# Shaping a minibinder for an archaeal response regulator

The binder covers a largely helical surface of a response regulator from a Nitrososphaerota archaeon. Exposed leucines and a tyrosine give this surface a hydrophobic centre, with aspartates along one side and a short loop along the other. The target sequence may represent a single domain of the protein.

Target: MEENGSLKTMIVDDEEDNLSLYKDYLSSKGHQVTSSLTANNIMDEYENTHPDITIIDYKLPGKDGIDAAIELLTKYPSAPILFVTAYDNLNKEILRNHIFENKHIDILLKPVKLIKIETCMFNLVYKDKDSIIPHLRN

Starting minibinder, 81 residues: MLEERVRELLDEYREEVRRSGPSEEADRRQVAALEELLKSASKAEIREGLDFHFELQDEAEEPDRGLILLRRTIKKALKRQ

This is the structural model for those sequences.
Amino acid sequence: MEENGSLKTMIVDDEEDNLSLYKDYLSSKGHQVTSSLTANNIMDEYENTHPDITIIDYKLPGKDGIDAAIELLTKYPSAPILFVTAYDNLNKEILRNHIFENKHIDILLKPVKLIKIETCMFNLVYKDKDSIIPHLRN
Amino acid sequence: MLEERVRELLDEYREEVRRSGPSEEADRRQVAALEELLKSASKAEIREGLDFHFELQDEAEEPDRGLILLRRTIKKALKRQ
Repeated sequence: MEENGSLKTMIVDDEEDNLSLYKDYLSSKGHQVTSSLTANNIMDEYENTHPDITIIDYKLPGKDGIDAAIELLTKYPSAPILFVTAYDNLNKEILRNHIFENKHIDILLKPVKLIKIETCMFNLVYKDKDSIIPHLRN
Repeated sequence: MLEERVRELLDEYREEVRRSGPSEEADRRQVAALEELLKSASKAEIREGLDFHFELQDEAEEPDRGLILLRRTIKKALKRQ
């Protein structure tokens, strides 16, 4: 429970019910969550909050999730990014684009369990750290 | 118990929608039943209901109108207290 810390989390999804669900869940686990229905101002929001992780859907009106991720990674190459999306070809699109090489990125395909979202958040944020020990989780 | 009653109401709503399709009338009945159930619950019990709702959400794996109504009703009840 307290072996992984509270994370500042930014979530972008154009479905209000999804945002509310993810925000309620992650806040209940002690994370500090900010949310937006669009990625149109993603860089400003990122720089104002400096989140530990950004969770973003690929299919968004306006600036889509890949374009938003490219923008973030261009300036912040170490930014952890988790895609949570219904778009099942996103793996292929990410593998084809050089900017995503050697980045802290993962993809979860909707529908996804809430516990899986938090687990992937921790993996992306703490991926190369020693001493992160999951205890009491079996 | 609150969790058992919540599951019963959810199952009844799901069966009604499966049998007759979604409707505003089914939604209104479900919200009214949930509000009545939560009216007699303590703040602690309502919070346990929210946690139980996350378990129900993970069981369904997909968007579910009954779970949306449940979460909205629980959140409304928590704000009043």

No experiment stands behind the structures or binding outcomes described here; all are computed predictions.

In the starting model, binder helix 3 covers the centre. Its F54 lies against target L21, D24, Y25 and L114, and its Q57 against target L21 and L114. Binder D58 contacts target K113 and L114, with hydrogen bonds involving the backbone. Helix 4 follows the acidic side, where binder R71 and K75 form salt bridges with target D24, while binder R72 pairs with target D17 and binder I68 rests against it.

Each variant is made from the best design so far, called the parent, and compared with it. All mutations are in the binder.

## The hydrophobic centre and its polar border

The variant carrying F54T, D58Q and R72K is predicted to be a weaker binder than the parent. It cannot be placed reliably on the target, so its new contacts are unknown. Threonine is much smaller than the ring that covered target L21, Y25 and L114, and glutamine changes the reach and charge of a group bonded to the target backbone. Either could matter, although neither is separated from R72K.

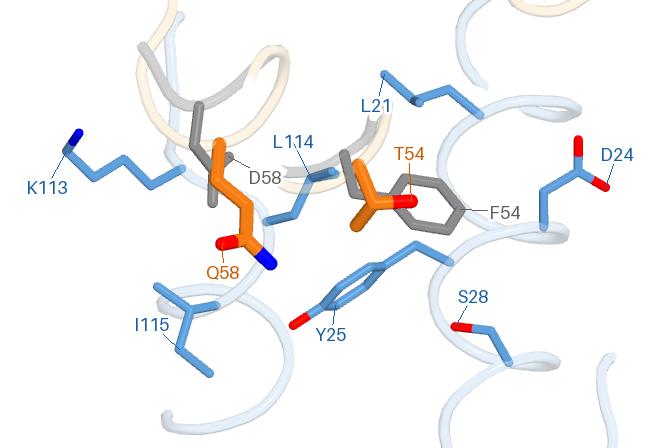
D58Q and F54T, overlaid on the parent's pose near target L21, Y25, K113 and L114, with old side chains gray, new ones orange and target residues blue. Dashes in these pictures mark polar contacts in a single prediction; the text goes by what most predictions agree on, which may be fewer bonds.

With E61D and K75E, the computed interface is likely poorer than the parent's, and no dependable arrangement emerges. Binder E61 only grazes target P111, whereas K75 hydrogen-bonds to target S20 and pairs with D24. Reversing the charge beside that aspartate is the more plausible cause.

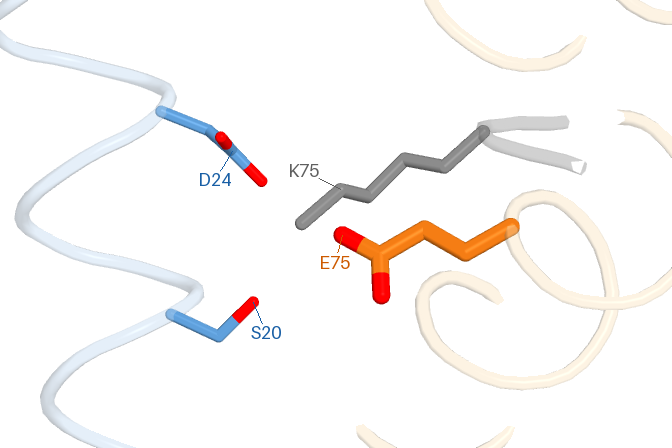
K75E beside target S20 and D24.

Incorporating L34V, S40G and P63I is expected to reduce affinity. None of the original residues steadily touches the target, so the contacts do not explain why the binding mode becomes uncertain. A β-branched valine in helix 2 or a flexible glycine in a loop might unsettle the binder's own fold.

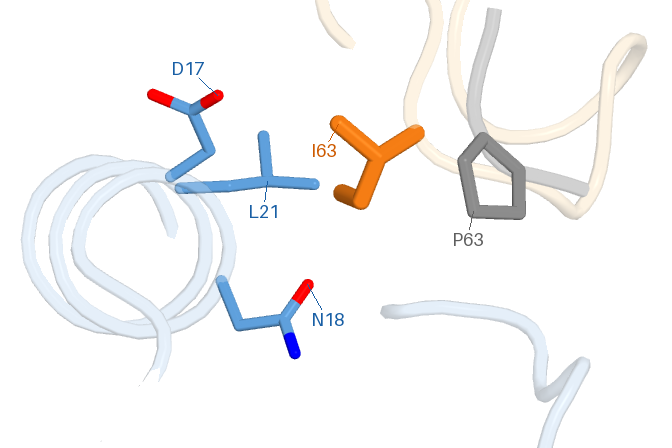
P63I with target D17, N18 and L21.

Given F54V, E61V and E62D, the binder is modelled to bind less readily, without a well-defined position. The loop glutamates offer little direct contact, which directs suspicion to position 54. Valine is hydrophobic, but probably too short to span the central patch as phenylalanine does.

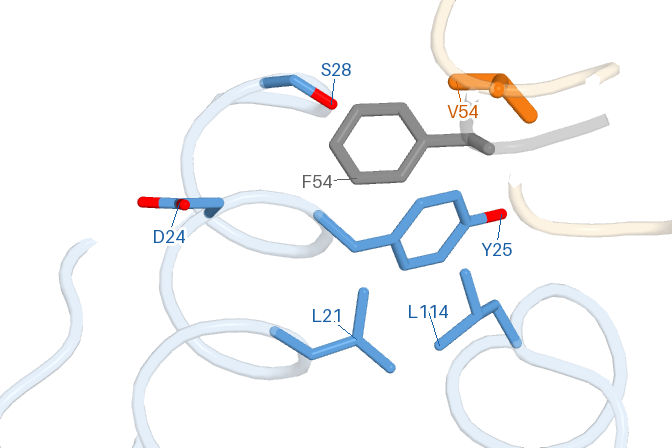
F54V, overlaid on the parent's pose among target L21, D24, Y25 and L114.

Introducing F54R and R71M lowers predicted affinity and leaves the complex unresolved. Arginine brings a charge to the hydrophobic centre, while methionine cannot reproduce R71's salt bridge to target D24 or its hydrogen bonds to target S20 and the D17 backbone. Both changes appear poorly matched to their surroundings, and the starting design remains the parent.

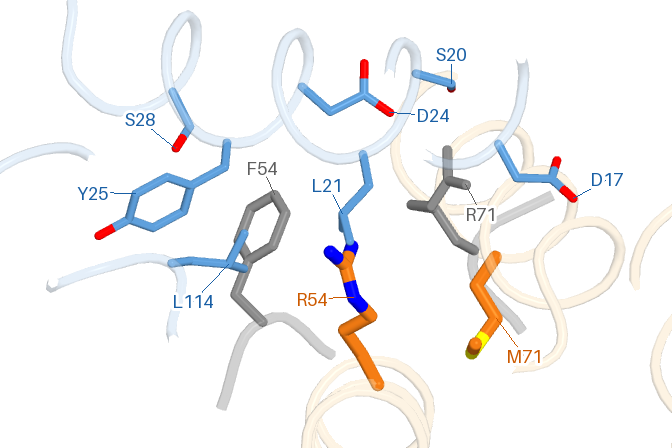
R71M and F54R, overlaid on the parent's pose near target D17, S20, L21, D24 and Y25.

## The loop between helices 3 and 4

Together, I46L and P63I are predicted to be affinity-enhancing. Position 46 in helix 3 has no lasting target contact before or after. In the loop, however, isoleucine reaches target D17 and L21, where proline made no steady contact, plausibly extending the buried surface. Binder E61 also settles against target P111, while R71 loses its packing against target S20. P63I appeared in an earlier, weaker variant, so its companions evidently matter. Both mutations pass into the new parent.

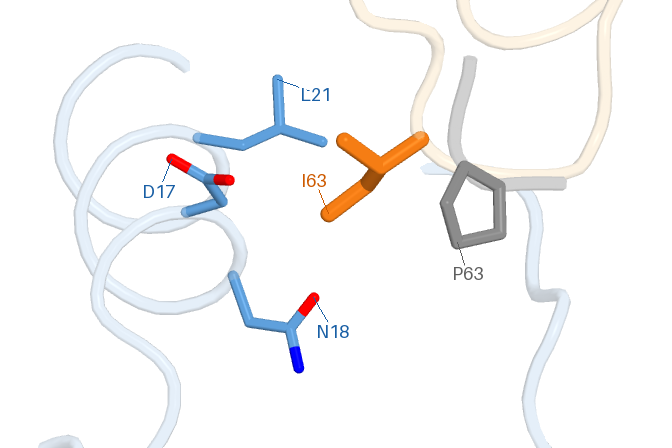
P63I beside target D17, N18 and L21.

The E61F and K75N variant is a weaker binder in the model. Phenylalanine extends the loop's contact from target P111 to V112 and K113, while asparagine replaces the packing and salt bridge at target D24 with a hydrogen bond. A broader footprint at one position thus does not ensure a better design.

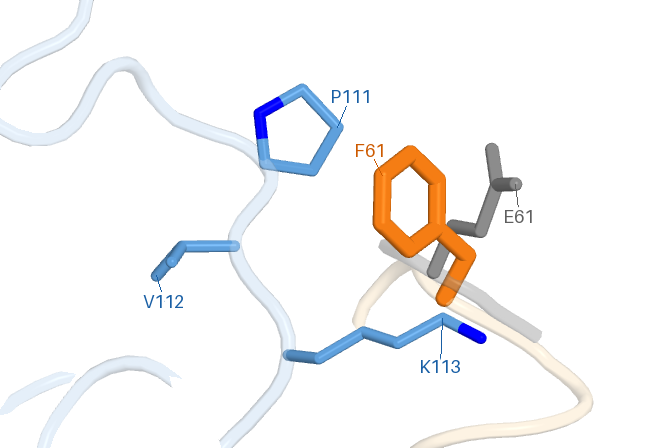
E61F with target P111, V112 and K113.

For E61G, K75I and K76A, the computed interface is likely better than the parent's. Glycine nearly relinquishes target P111, isoleucine still lies against target D24 without the salt bridge, and position 76 stays out of contact. Binder R72 also loses its pairing with target D17. These losses do not account for the gain, although glycine may ease the loop's conformation and isoleucine may pack with less need for ordering than lysine. All three mutations are carried forward.

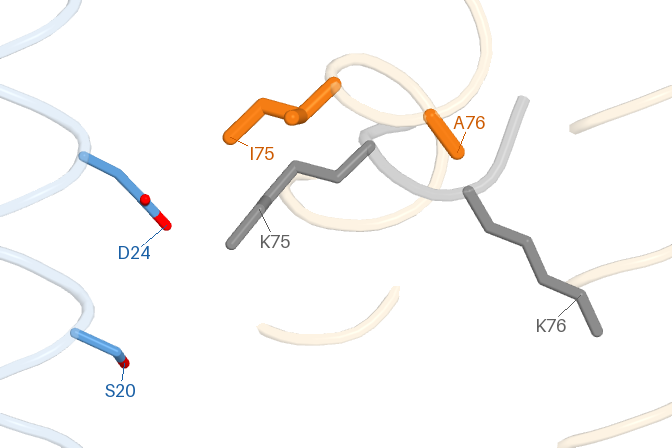
K75I and K76A near target S20 and D24.

## Helix 4 along the acidic side

Incorporating M1S, I68K and K79E is expected to reduce affinity sharply. Binder I68 by now only brushes target D17, whereas lysine packs against it and forms a salt bridge. Meanwhile, binder I63 loses a contact it has in the parent with target N18. Positions 1 and 79 remain outside the interface. The new ion pair may come at the expense of loop packing, but the other mutations could contribute indirectly.

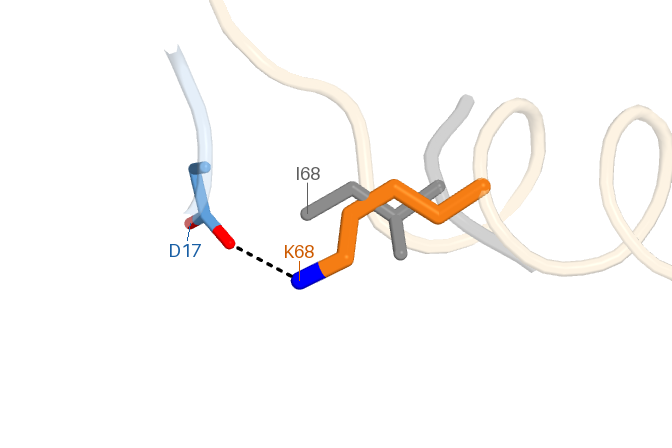
I68K beside target D17.

With I68F and I75L, the binder is predicted to engage the target less readily. Phenylalanine exchanges a glancing contact with target D17 for one with S20, and leucine meets target D24 as isoleucine did. Binder I63 again loses target N18, suggesting that replacing I68 may disturb the nearby loop.

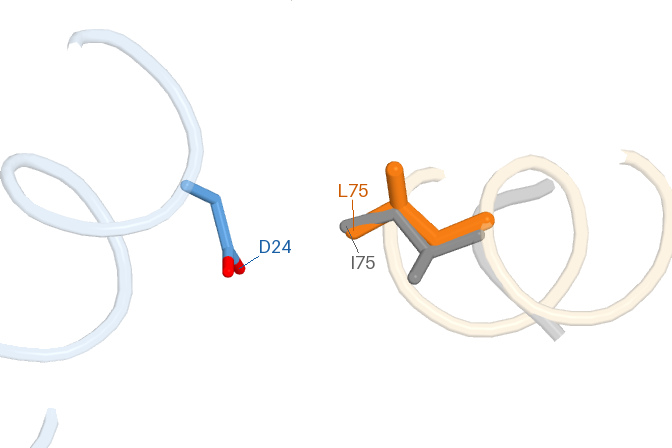
I75L beside target D24.

Introducing L50V, R71L and I75G greatly decreases predicted affinity, and no reliable complex results. In the parent, R71 hydrogen-bonds to target S20, lies across L21 and pairs with D24. Leucine can supply neither polar interaction. Glycine also removes the side chain at position 75 and may weaken helix 4, whereas L50 has only a marginal contact with target S28 to lose.

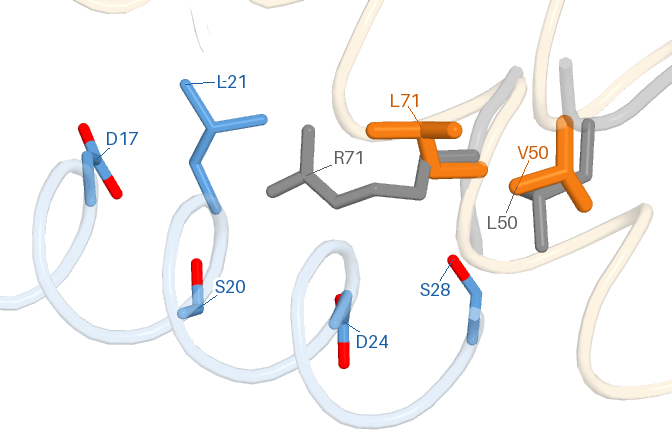
R71L and L50V, overlaid on the parent's pose near target S20, L21, D24 and S28.

The combination of I63V and R71L is computed to be strongly affinity-reducing, with no trustworthy placement. Valine shortens the side chain covering target D17, N18 and L21, and the arginine's polar bonds are again forfeited. Because I75 is intact here, the result strengthens the case for R71 without isolating it.

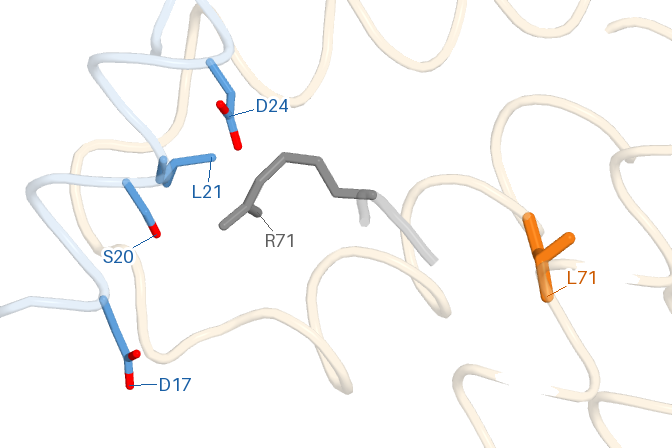
R71L, overlaid on the parent's pose with target D17, S20, L21 and D24.

The variant with G61E and I75N is predicted to bind far more weakly than the parent. Glutamate regains target P111, binder D58 gains packing against target L114, and asparagine hydrogen-bonds to target D24 in place of isoleucine's packing. The added contacts do not explain the decline. Both N75 variants fare poorly, consistent with a preference for packing here, but both also alter position 61.

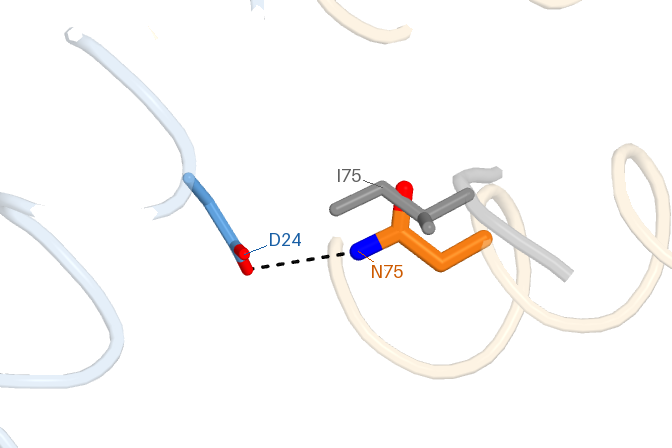
I75N beside target D24.

## Helix 3 and the surrounding surface

With L50F, F54M and D58E, the modelled interface is likely much poorer than the parent's, and its geometry is uncertain. Methionine replaces the flat ring on target L21, Y25 and L114 with a flexible chain. Glutamate keeps D58's charge but may overreach the hydrogen bond to the target L114 backbone, and phenylalanine adds bulk near target S28. Preserving broad chemical character appears insufficient along this helix.

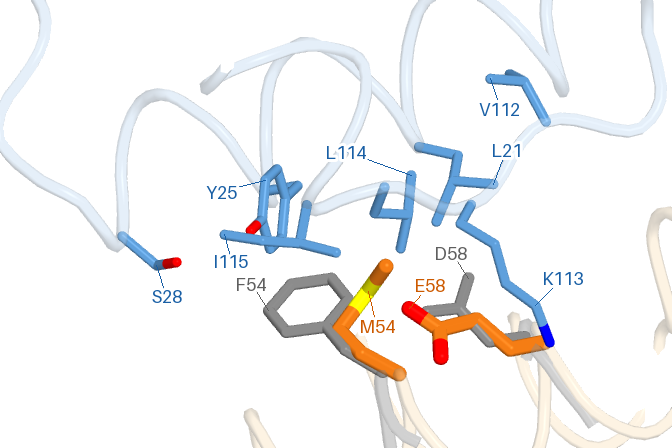
F54M and D58E, overlaid on the parent's pose near target L21, Y25, K113 and L114.

Incorporating E48R and R72K is expected to raise affinity. The parent's R72 has no persistent partner, whereas lysine hydrogen-bonds to target S20 and forms a salt bridge with D24, much as K75 originally did. Binder D58 also gains packing against target L114. The lysine offers the most direct explanation, although R48, which makes no steady contact, could act through charge or folding. R72K's earlier poor showing came alongside changes to F54 and D58. This variant becomes the parent.

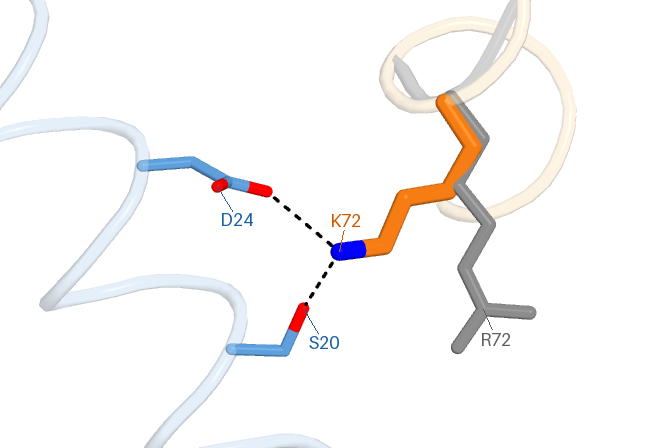
R72K with target S20 and D24.

Carrying S20R, A41K and D64S, the binder is predicted to bind more readily. Binder position 20 lies in helix 1 and the others in loops, and none holds a target contact before or after. The contacts therefore offer no explanation. Each mutation makes the binder more positive, which might suit the acidic side of the site, and all three are retained.

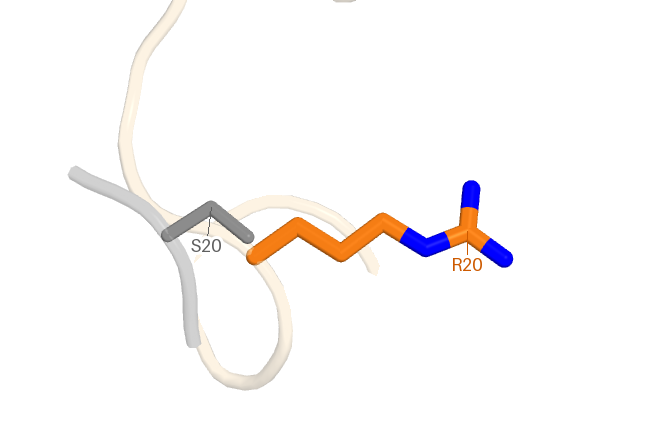
The binder's S20R mutation, with no target residue near enough to be drawn.

Introducing R47I, L50I and R71L markedly lowers computed affinity and leaves the binder without a clear docking position. R47 has no steady target contact and L50 only skims target S28. Losing R71's bonds to target S20 and D24 is again the likeliest cause, even with K72 available to address the same residues.

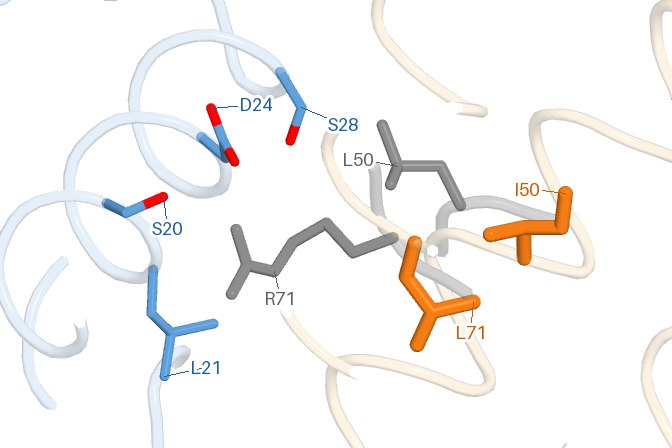
R71L and L50I, overlaid on the parent's pose near target S20, L21, D24 and S28.

The pair D58L and I75V is predicted to be strongly affinity-reducing, and its contacts cannot be assigned with confidence. A leucine side chain cannot accept the hydrogen bond from the target L114 backbone and might leave that group buried without a partner. Valine also offers less surface to target D24. The parent is kept.

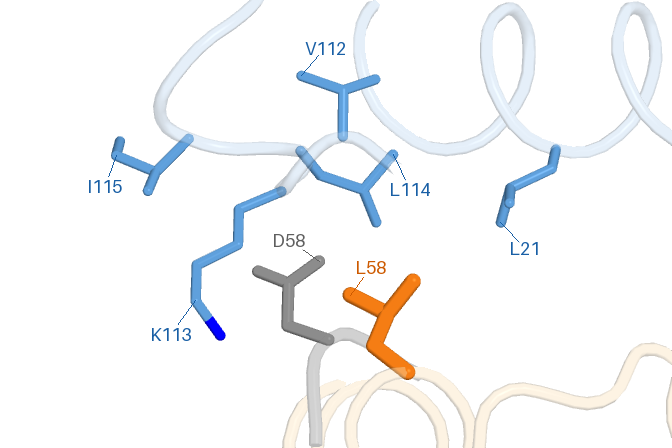
D58L, overlaid on the parent's pose near target V112, K113, L114 and I115.

## The interface as a whole

The best design combines S20R, A41K, I46L, E48R, E61G, P63I, D64S, R72K, K75I and K76A. It is predicted to bind far better than the starting design, and its interface is modelled with confidence.

Final design: MLEERVRELLDEYREEVRRRGPSEEADRRQVAALEELLKSKSKAELRRGLDFHFELQDEAGEISRGLILLRKTIIAALKRQ

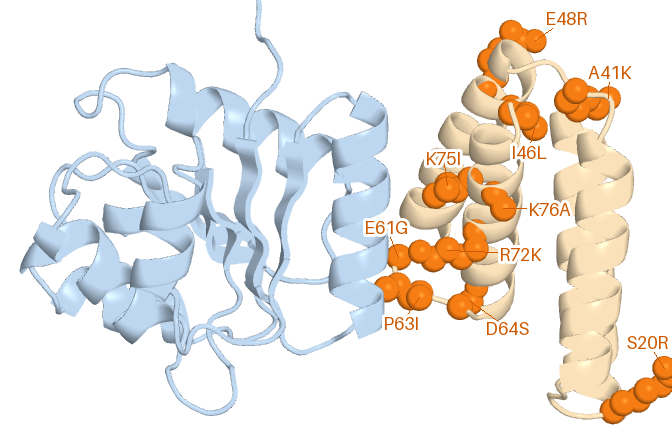
The final complex, with the target pale blue, the binder pale orange and side chains that differ from the start shown as orange spheres.

The predictions favor a binder that covers the hydrophobic centre while meeting the polar groups around it. On helix 3, this means an aromatic F54 over target L21, Y25 and L114, with Q57 alongside, a short D58 carboxylate at the target L114 backbone, and D51 paired with target K29. In the loop, they favor a glycine at 61 and a hydrophobic I63 against target D17, N18 and L21. On helix 4, positively charged R71 and K72 engage target S20 and D24, and I75 packs against that aspartate. Extra positive charge outside the interface may also help.

Because the mutations come in groups, these individual preferences remain inferences. With that limit, the predictions argue against replacing the ring at 54, lengthening or neutralizing D58, making position 71 nonpolar, exchanging I68 for lysine or phenylalanine, and placing an acidic or small side chain at 75. They favor preserving the fit of the central residues over adding contacts at the rim.